# Reading a Nanobody Interface on a DUF465 Protein

The surface covered by this binder consisted of two helical stretches and the loop between them, and it offered a mixture of hydrophobic, polar and charged side chains. It belonged to a DUF465 domain-containing protein from Pseudomonadota, and the binder was a 113-residue nanobody. All structures and binding effects described here were predicted by computation, and none was measured.

Target sequence: MVESDDEITQALLASSEDFKRLYQKHRGLKDHVHQANTGALPLDDISLENLKKQKLLLKDRMATMIKTYRDRKLAIRG

Starting nanobody: DVQLQASGGGSVQAGGSLRLSCVASQNIESFLWMGWYRQVPGSQRERVALILKYAIIYAGSVEGRFTISRDNAKNSIYLQMNNLKPEDSAVYYCRARSSNDYWGQGTQVTVSS

Predicted complex (target, then binder):
Amino acid sequence: MVESDDEITQALLASSEDFKRLYQKHRGLKDHVHQANTGALPLDDISLENLKKQKLLLKDRMATMIKTYRDRKLAIRG
Amino acid sequence: DVQLQASGGGSVQAGGSLRLSCVASQNIESFLWMGWYRQVPGSQRERVALILKYAIIYAGSVEGRFTISRDNAKNSIYLQMNNLKPEDSAVYYCRARSSNDYWGQGTQVTVSS
Repeated sequence: MVESDDEITQALLASSEDFKRLYQKHRGLKDHVHQANTGALPLDDISLENLKKQKLLLKDRMATMIKTYRDRKLAIRG
Repeated sequence: DVQLQASGGGSVQAGGSLRLSCVASQNIESFLWMGWYRQVPGSQRERVALILKYAIIYAGSVEGRFTISRDNAKNSIYLQMNNLKPEDSAVYYCRARSSNDYWGQGTQVTVSS
């Protein structure tokens, strides 16, 4: 059975300090964007867009780590 | 209730530096964010810098010259102001946000040319 992205995420949270730091920061930035959208964090449009870009970059880095993990698992099975 | 105590204002010539401090009466990790605002007479308070758990945001006019920081052990945030200009003259206010919105008293910064 090929592991889901969720299962791989949990494995990486348990085994990789780098992934744990990215995950925590990404969730934190998501919260900051939410606070800005609801008015709890007063930002101009440029500052909000910069937060969204940082969030996206972290999401892309995590997606790369998940793909690398999956590729290594598939190679081992071979 | 939360108390915010701002200090460190003063008079300085253009090009000089000042460091503002804001001490909170409670653990500052409990706030969603903290920051510095400033106000000249006849204008509304304007954002200078905000510090969030995972981000720092500056007004464009101060970026590269001002640095916001925090010390959780001292329940404090700071604003290091370098290369000060006459247009930086204002009353500076500390602000903290949780479910409520808290403001400190102001500290005057005066920059003479």

Residues are numbered sequentially along each chain, not by an antibody scheme. In the starting model, the binder's Trp33, in CDR1, lay against the target's Leu41 and Pro42 and hydrogen-bonded to the backbone of Ala40. In CDR2, Leu52 touched the target's His32 and Leu41, and Ile57 touched Leu43. Tyr54 rested on the target's Lys25 and Gly28 and made a backbone hydrogen bond with His32. The framework's Arg47 formed a salt bridge with the target's Asp44, while Arg97 in CDR3 leaned on Ala40.

Each variant carried swaps in the binder and was compared with the baseline, the best design up to that point.

## 1. Ser30→Arg

After Ser30→Arg, the binder was predicted to bind about as before. Neither side chain held a steady contact from this CDR1 position, so the added charge had no evident partner. Elsewhere, the binder's Arg47 gained a hydrogen bond to the target's Pro42 backbone and Ile57 reached the target's Leu51, without net benefit. The swap was not kept.

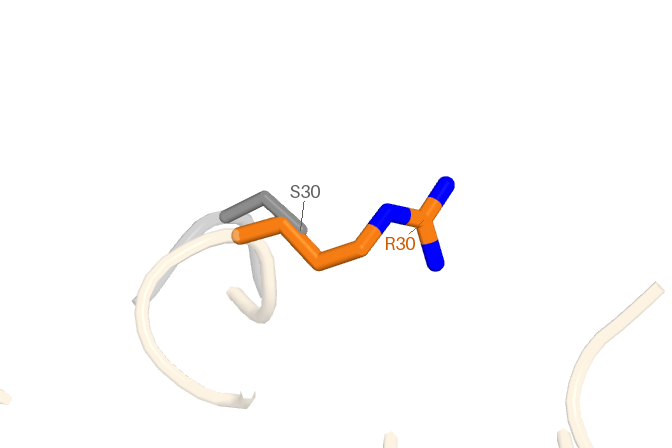
Ser30→Arg, with no target residue near enough to draw; close-ups show old side chains in gray, new ones in orange and target residues in blue. Here and below, any dashes link polar atoms that lie close in one sampled model; the description keeps to bonds found in a majority of the models.

## 2. Trp33→Glu/Leu52→Ile/Tyr54→Leu

Applied to the baseline, Trp33→Glu/Leu52→Ile/Tyr54→Leu strongly disfavored predicted binding. No reliable complex emerged. Glutamate put a charge where tryptophan had covered the target's nonpolar Leu41 and Pro42, isoleucine changed the branching beside His32, and leucine removed the ring over Gly28. Any of these could have contributed, and all were discarded.

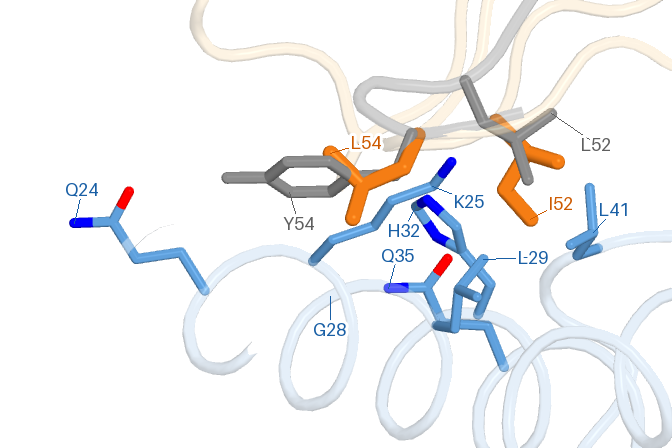
Tyr54→Leu and Leu52→Ile laid onto the earlier pose, near the target's Lys25, Gly28, His32 and Leu41.

## 3. Leu50→Ile/Leu52→Pro/Tyr54→Asn

For binding to the target, Leu50→Ile/Leu52→Pro/Tyr54→Asn was computed to be highly detrimental. The binder could not be placed with confidence. Its Leu50 had only grazed the target's loop, whereas Leu52 and Tyr54 had both engaged His32. Proline may have distorted CDR2, and asparagine offered far less packing surface than tyrosine, but these effects could not be separated.

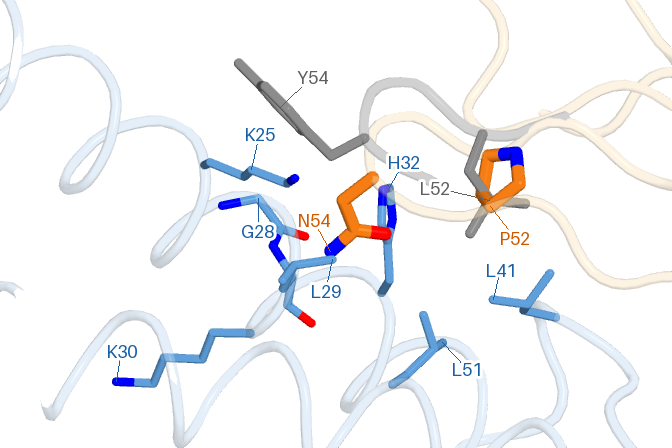
Tyr54→Asn and Leu52→Pro superimposed on the earlier pose, beside the target's Gly28, His32 and Leu41.

## 4. Ile56→Thr

The binder carrying Ile56→Thr roughly matched the baseline in predicted binding. This CDR2 position had no steady target contact before or after, which probably explained why a smaller, more polar side chain was tolerated. The binder's Arg47 again picked up a hydrogen bond to the target's Pro42 backbone. The starting design remained the baseline.

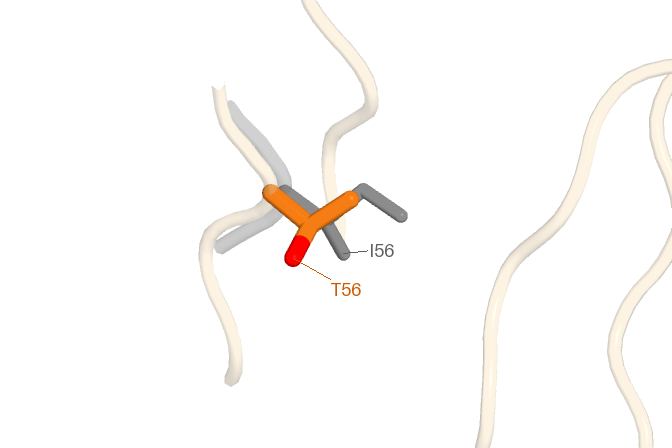
Ile56→Thr, with no target residue within drawing range.

## 5. Leu52→Phe

Leu52→Phe was expected to improve binding. Leucine had touched the target's His32 and Leu41, whereas phenylalanine kept His32 and reached Leu43 and Leu51. The larger ring plausibly suited this hydrophobic patch because it could span the loop and both helical stretches.

Its neighbors adjusted as well. The binder's Leu32 settled on the target's Leu41, and Tyr54 gained packing against His32. Trp33 moved its hydrogen bond from the Ala40 backbone to that of Pro42 and stopped packing on the proline, while Ile57 left Leu43. This variant became the baseline.

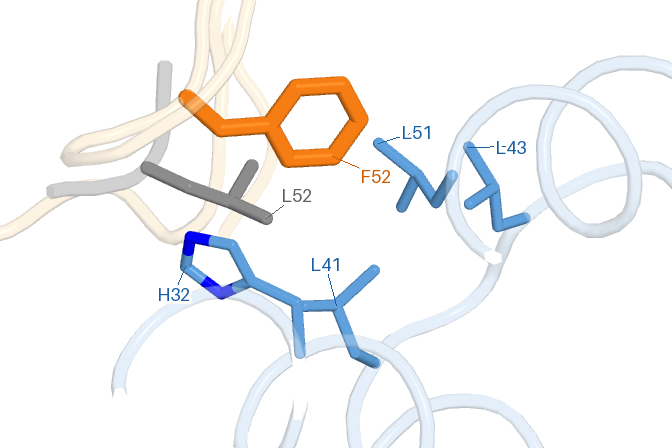
Leu52→Phe among the target's His32, Leu41, Leu43 and Leu51.

## 6. Leu32→Tyr/Trp33→Tyr/Tyr54→Leu

After Leu32→Tyr/Trp33→Tyr/Tyr54→Leu, the binder was predicted to bind much more loosely. Its position on the target became uncertain. Leu32 and Trp33 had shared the target's Leu41, with Trp33 also contacting Leu43 and the Pro42 backbone. Tyrosine kept position 33 aromatic but changed its shape and hydrogen-bonding geometry. Since the ring over the target's Gly28 and His32 vanished too, no single swap could be blamed.

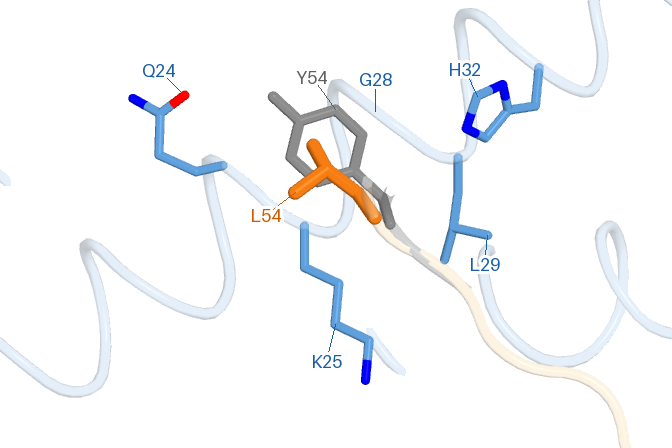
Tyr54→Leu facing the target's Lys25, Gly28, Leu29 and His32.

## 7. Phe52→Leu/Ile56→Thr/Ser98→Thr

Applied to the baseline, Phe52→Leu/Ile56→Thr/Ser98→Thr disfavored binding in the prediction. The pose shifted, and Leu52 touched the target's His32 and Leu41 without reaching Leu43 or Leu51. Thr56 lacked the backbone hydrogen bond that Ile56 had by then formed with the target's Gln54, and position 98 in CDR3 made no steady contact either way.

The binder's Trp33 returned to the target's Ala40 backbone, and its Leu32 let go of Leu41. This drift toward the starting arrangement may have caused the decline. The Phe52 design stayed as baseline.

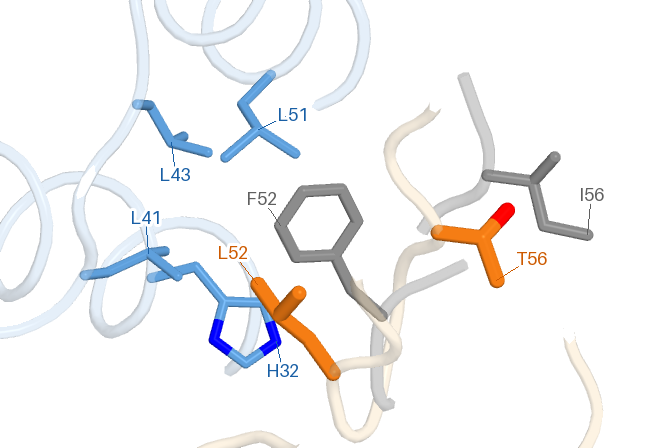
Phe52→Leu and Ile56→Thr, with the target's His32, Leu41, Leu43 and Leu51.

## 8. Ser30→Arg

For binding to the target, Ser30→Arg on the Phe52 baseline was modelled as detrimental. As in variant 1, neither serine nor arginine held a steady contact, so the contacts did not explain the decline. A swap that had looked neutral in one background did not stay neutral in another, and serine was retained.

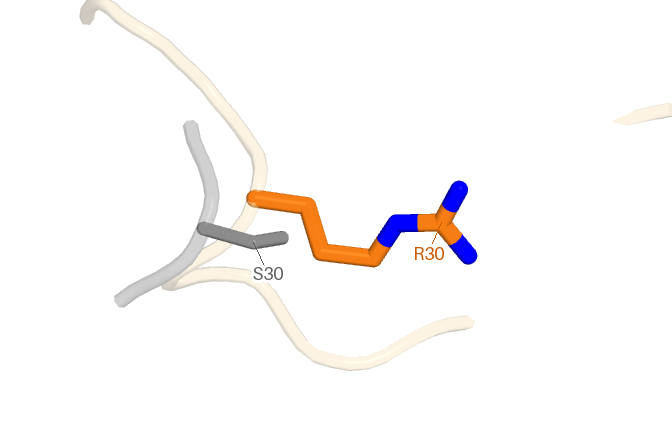
Ser30→Arg in the Phe52 design, with no target residue close enough to appear.

## 9. Phe52→Leu/Arg97→Gln/Ser98→Thr

The binder carrying Phe52→Leu/Arg97→Gln/Ser98→Thr outperformed the baseline in predicted binding. Leu52 kept only the contact with the target's His32, and Trp33 lost its packing on Leu41. Gln97 lay against the target's Pro42, as arginine had, while Thr98 made no steady contact. The contacts alone therefore did not account for the gain.

Variant 7 had shared the swaps at 52 and 98, which pointed toward Gln97: a shorter, uncharged side chain may have sat more comfortably beside the nonpolar proline. That variant had also altered position 56, however, so the comparison did not isolate glutamine. All three swaps were carried into the new baseline.

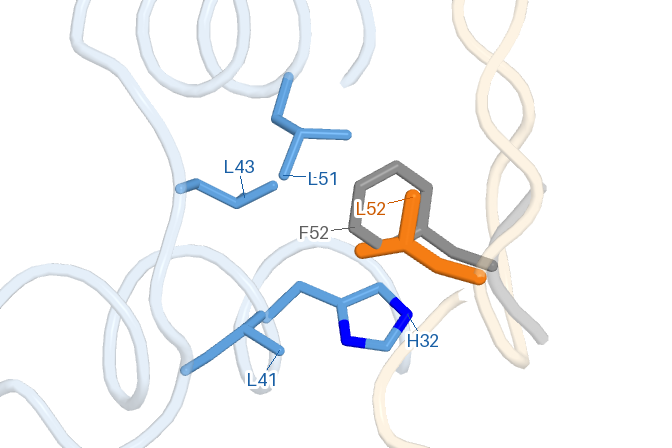
Phe52→Leu beside the target's His32, Leu41, Leu43 and Leu51.

## 10. Ala55→His

Ala55→His was expected to weaken binding severely. The alanine, in CDR2, had just brushed the target's Leu29, His32, Leu51 and Gln54, and histidine left no dependable pose. A methyl group lightly touching residues from both helices probably occupied a tight space, with little room for an imidazole ring. Alanine stayed.

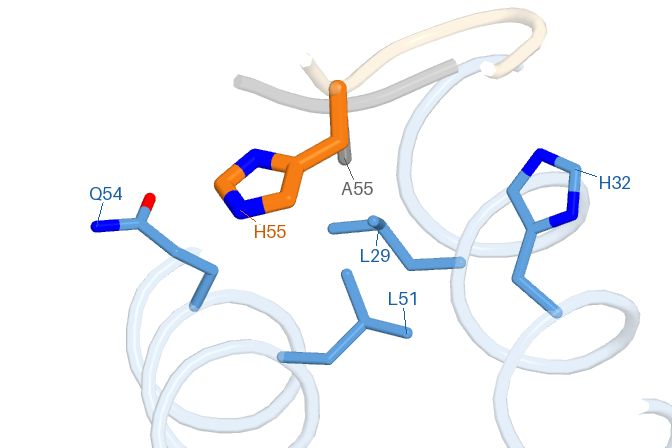
Ala55→His amid the target's Leu29, His32, Leu51 and Gln54.

## 11. Ile56→Val

After Ile56→Val, the binder was predicted to bind much as it had. Valine preserved the backbone hydrogen bond to the target's Gln54. Because that bond used the binder's main chain, trimming the side chain apparently cost little. The baseline was unchanged.

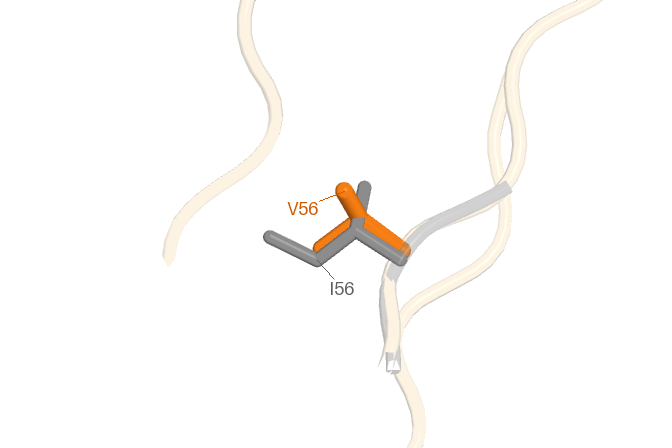
Ile56→Val, with no target residue near enough to be included.

## 12. Tyr54→Asn/Ala55→Ser/Ile57→Leu

Applied to the baseline, Tyr54→Asn/Ala55→Ser/Ile57→Leu heavily disfavored computed binding. No trustworthy arrangement of the complex remained. The swaps removed the ring on the target's Gly28 and His32, added a hydroxyl to the apparently confined position 55, and reshaped the side chain resting on the target's Ser47, Asn50 and Leu51. The seemingly mild changes could not be judged apart from the loss of tyrosine.

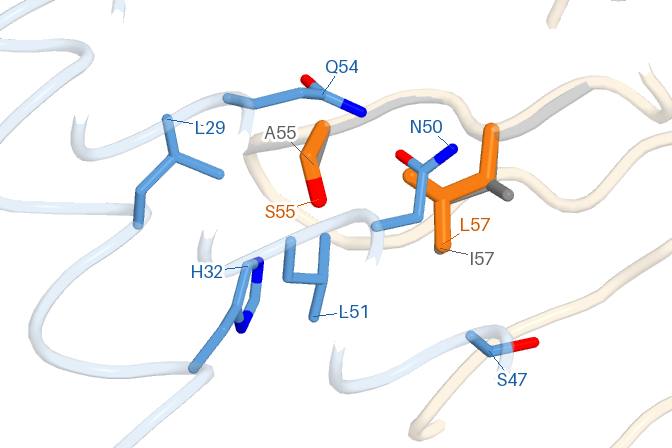
Ile57→Leu and Ala55→Ser placed on the earlier pose, near the target's His32, Ser47, Asn50 and Leu51.

## 13. Leu50→Trp/Tyr54→Gln/Gln97→Gly

For binding to the target, Leu50→Trp/Tyr54→Gln/Gln97→Gly was predicted to be very detrimental. The model gave no convincing placement. Leu50 had skimmed the target's Leu43 and Ser47, where tryptophan may have been too bulky. Glutamine lacked the flat face that Tyr54 had presented to Gly28 and His32, and glycine removed the side chain lying on the target's Pro42. Crowding and lost packing were both plausible causes.

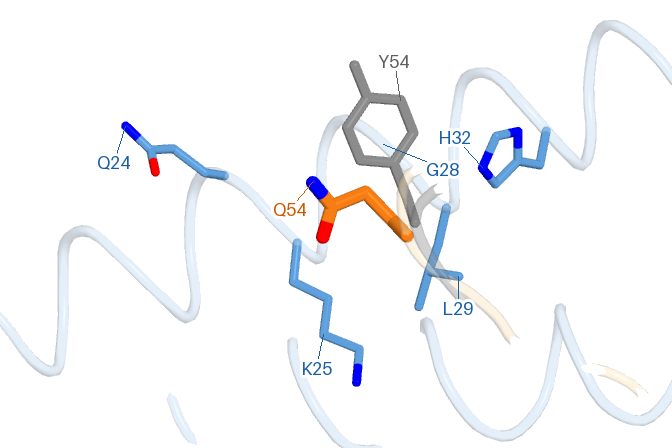
Tyr54→Gln opposite the target's Lys25, Gly28, Leu29 and His32.

## 14. Leu52→Gly

The binder carrying Leu52→Gly fell far short of the baseline in predicted binding. Leucine had packed against the target's His32, and without it the binder found no well-defined pose. Glycine probably left a gap and made CDR2 more flexible. Since leucine and phenylalanine had each served in a baseline, the position appeared to need hydrophobic bulk more than one particular residue.

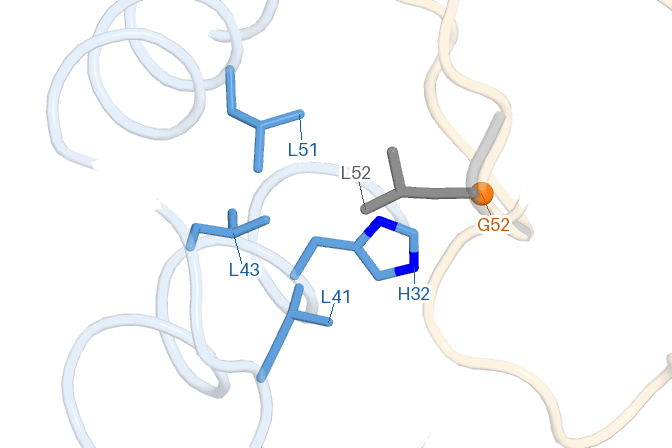
Leu52→Gly next to the target's His32, Leu41, Leu43 and Leu51.

## 15. Lys53→Gly/Ala55→Lys/Ile56→Tyr

Lys53→Gly/Ala55→Lys/Ile56→Tyr was expected to weaken binding greatly. The resulting complex was too uncertain to interpret. Lys53 had only grazed the target's His32, and Ile56 had bonded to Gln54 through its backbone. A long, charged lysine at 55, between the target's Leu29 and Leu51, was a reasonable suspect given variant 10, although the other swaps could also have disturbed CDR2.

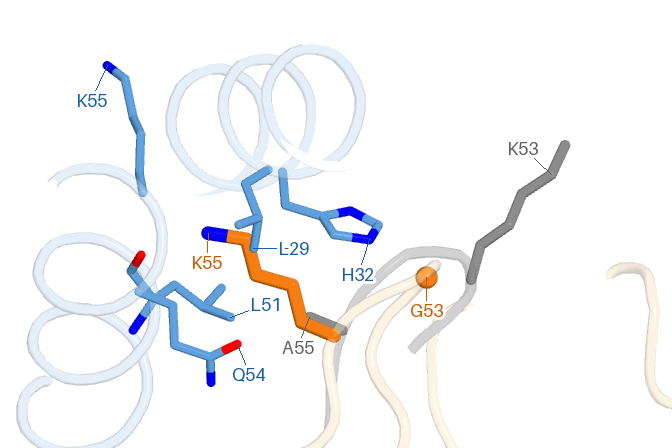
Ala55→Lys and Lys53→Gly overlaid on the earlier pose, near the target's Leu29, His32, Leu51 and Gln54.

## 16. Phe31→Met

After Phe31→Met, predicted binding stayed about the same. Neither residue made a steady target contact from this CDR1 position, so exchanging a ring for a flexible hydrophobic chain seemed to matter little. The baseline kept phenylalanine.

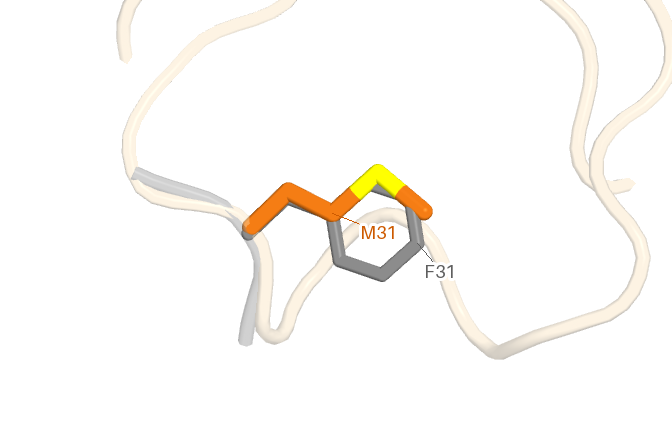
Phe31→Met, with no target residue close enough to show.

## 17. Ile56→Arg

Applied to the baseline, Ile56→Arg was roughly neutral for modelled binding. The backbone hydrogen bond to the target's Gln54 survived even this large change in length and charge. Together with variants 4 and 11, this suggested that the side chain contributed little to the interface. Arginine was not adopted.

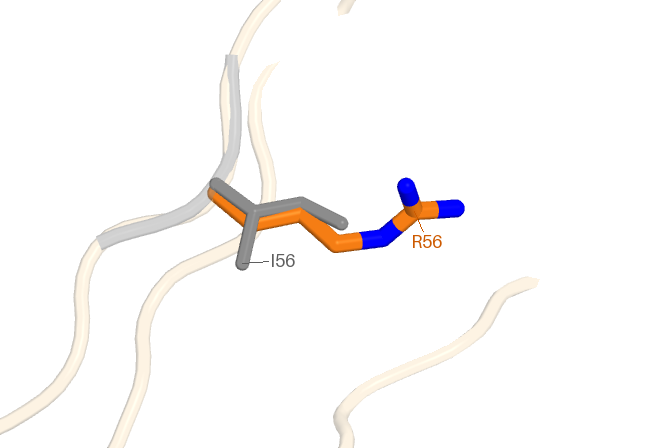
Ile56→Arg, with no target residue lying near enough to draw.

## 18. Trp33→Arg/Leu50→Asn/Leu52→Phe

For binding to the target, Trp33→Arg/Leu50→Asn/Leu52→Phe was computed to be strongly detrimental. No credible pose was obtained. Trp33 had packed on the target's Leu43 and bonded to the Pro42 backbone, with Leu50 lightly touching Leu43 too. Putting charged and polar groups against that leucine seemed the likelier problem, because Phe52 had helped earlier, albeit in a different background.

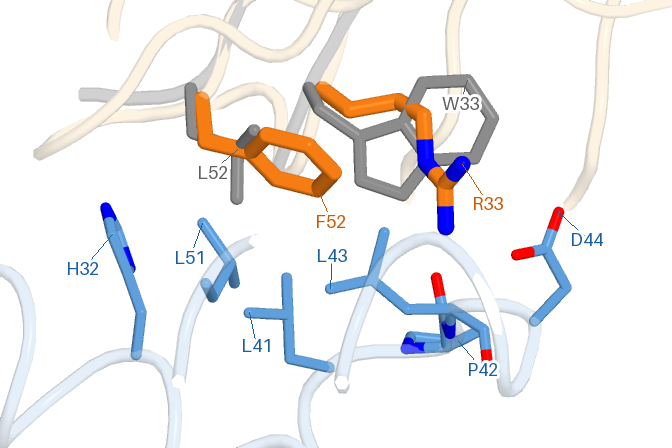
Leu52→Phe and Trp33→Arg mapped onto the earlier pose, beside the target's His32, Leu41, Pro42 and Leu43.

## 19. Ile57→His

The binder carrying Ile57→His greatly underperformed the baseline in predicted binding. Isoleucine had fitted against the target's Ser47, Asn50 and Leu51, whereas the histidine variant could not be positioned reliably. A flat, polar ring was probably a poor substitute for a branched hydrocarbon on this helical face. Isoleucine was retained.

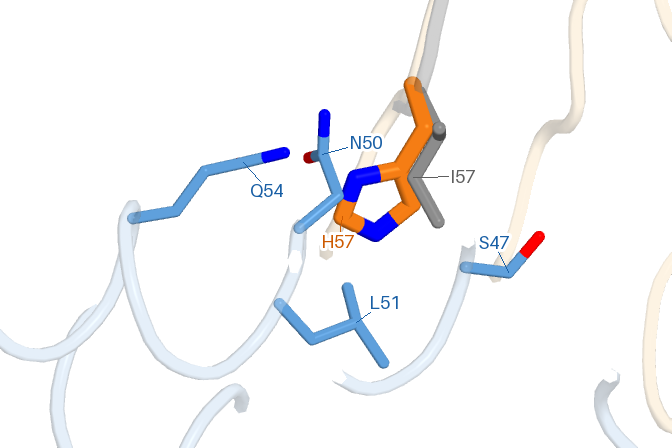
Ile57→His set on the earlier pose, against the target's Ser47, Asn50, Leu51 and Gln54.

## What the target asked of a binder

The best design was variant 9. With position 52 back to leucine, it differed from the start only by Arg97→Gln/Ser98→Thr. Its predicted binding was far better than that of the starting nanobody, although confidence in the modelled interface was moderate.

Final nanobody: DVQLQASGGGSVQAGGSLRLSCVASQNIESFLWMGWYRQVPGSQRERVALILKYAIIYAGSVEGRFTISRDNAKNSIYLQMNNLKPEDSAVYYCRAQTSNDYWGQGTQVTVSS

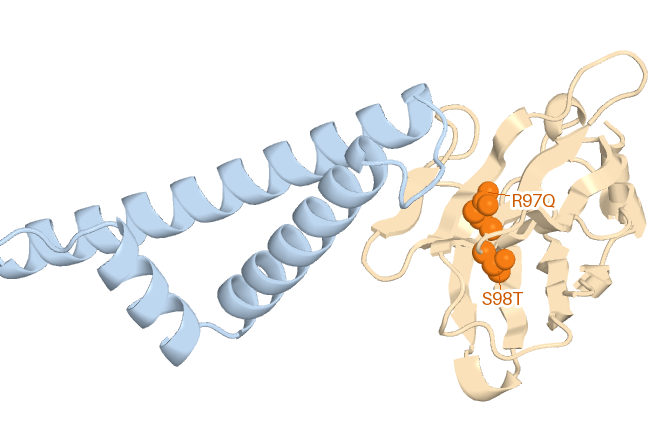
The whole final complex, with the target in pale blue, the binder in pale orange and the side chains that differ from the start as orange spheres.

Against the target's helices, the predictions favored a closely fitted, largely hydrophobic CDR2: leucine or phenylalanine at 52 against His32, a small alanine at 55, and Ile57 on Ser47, Asn50 and Leu51. They also favored keeping the Tyr54 ring over Gly28 and His32, though it was only ever replaced alongside other residues.

Along the target's loop, the favored design placed Leu32 on Leu41 and Trp33 on Leu43 and the Pro42 backbone. Neutral Gln97 rested on Pro42, accompanied by Thr98, and the framework's Arg47 paired with the target's Asp44 and hydrogen-bonded to Ser47. None of these binder positions was tested alone.

The binder's positions 31 and 56 tolerated the single swaps tried, while arginine at 30 brought no predicted benefit and once did harm. The predictions argued most directly against glycine at 52 and histidine at 55 or 57, and more tentatively against any combination that gave up Trp33 or Tyr54.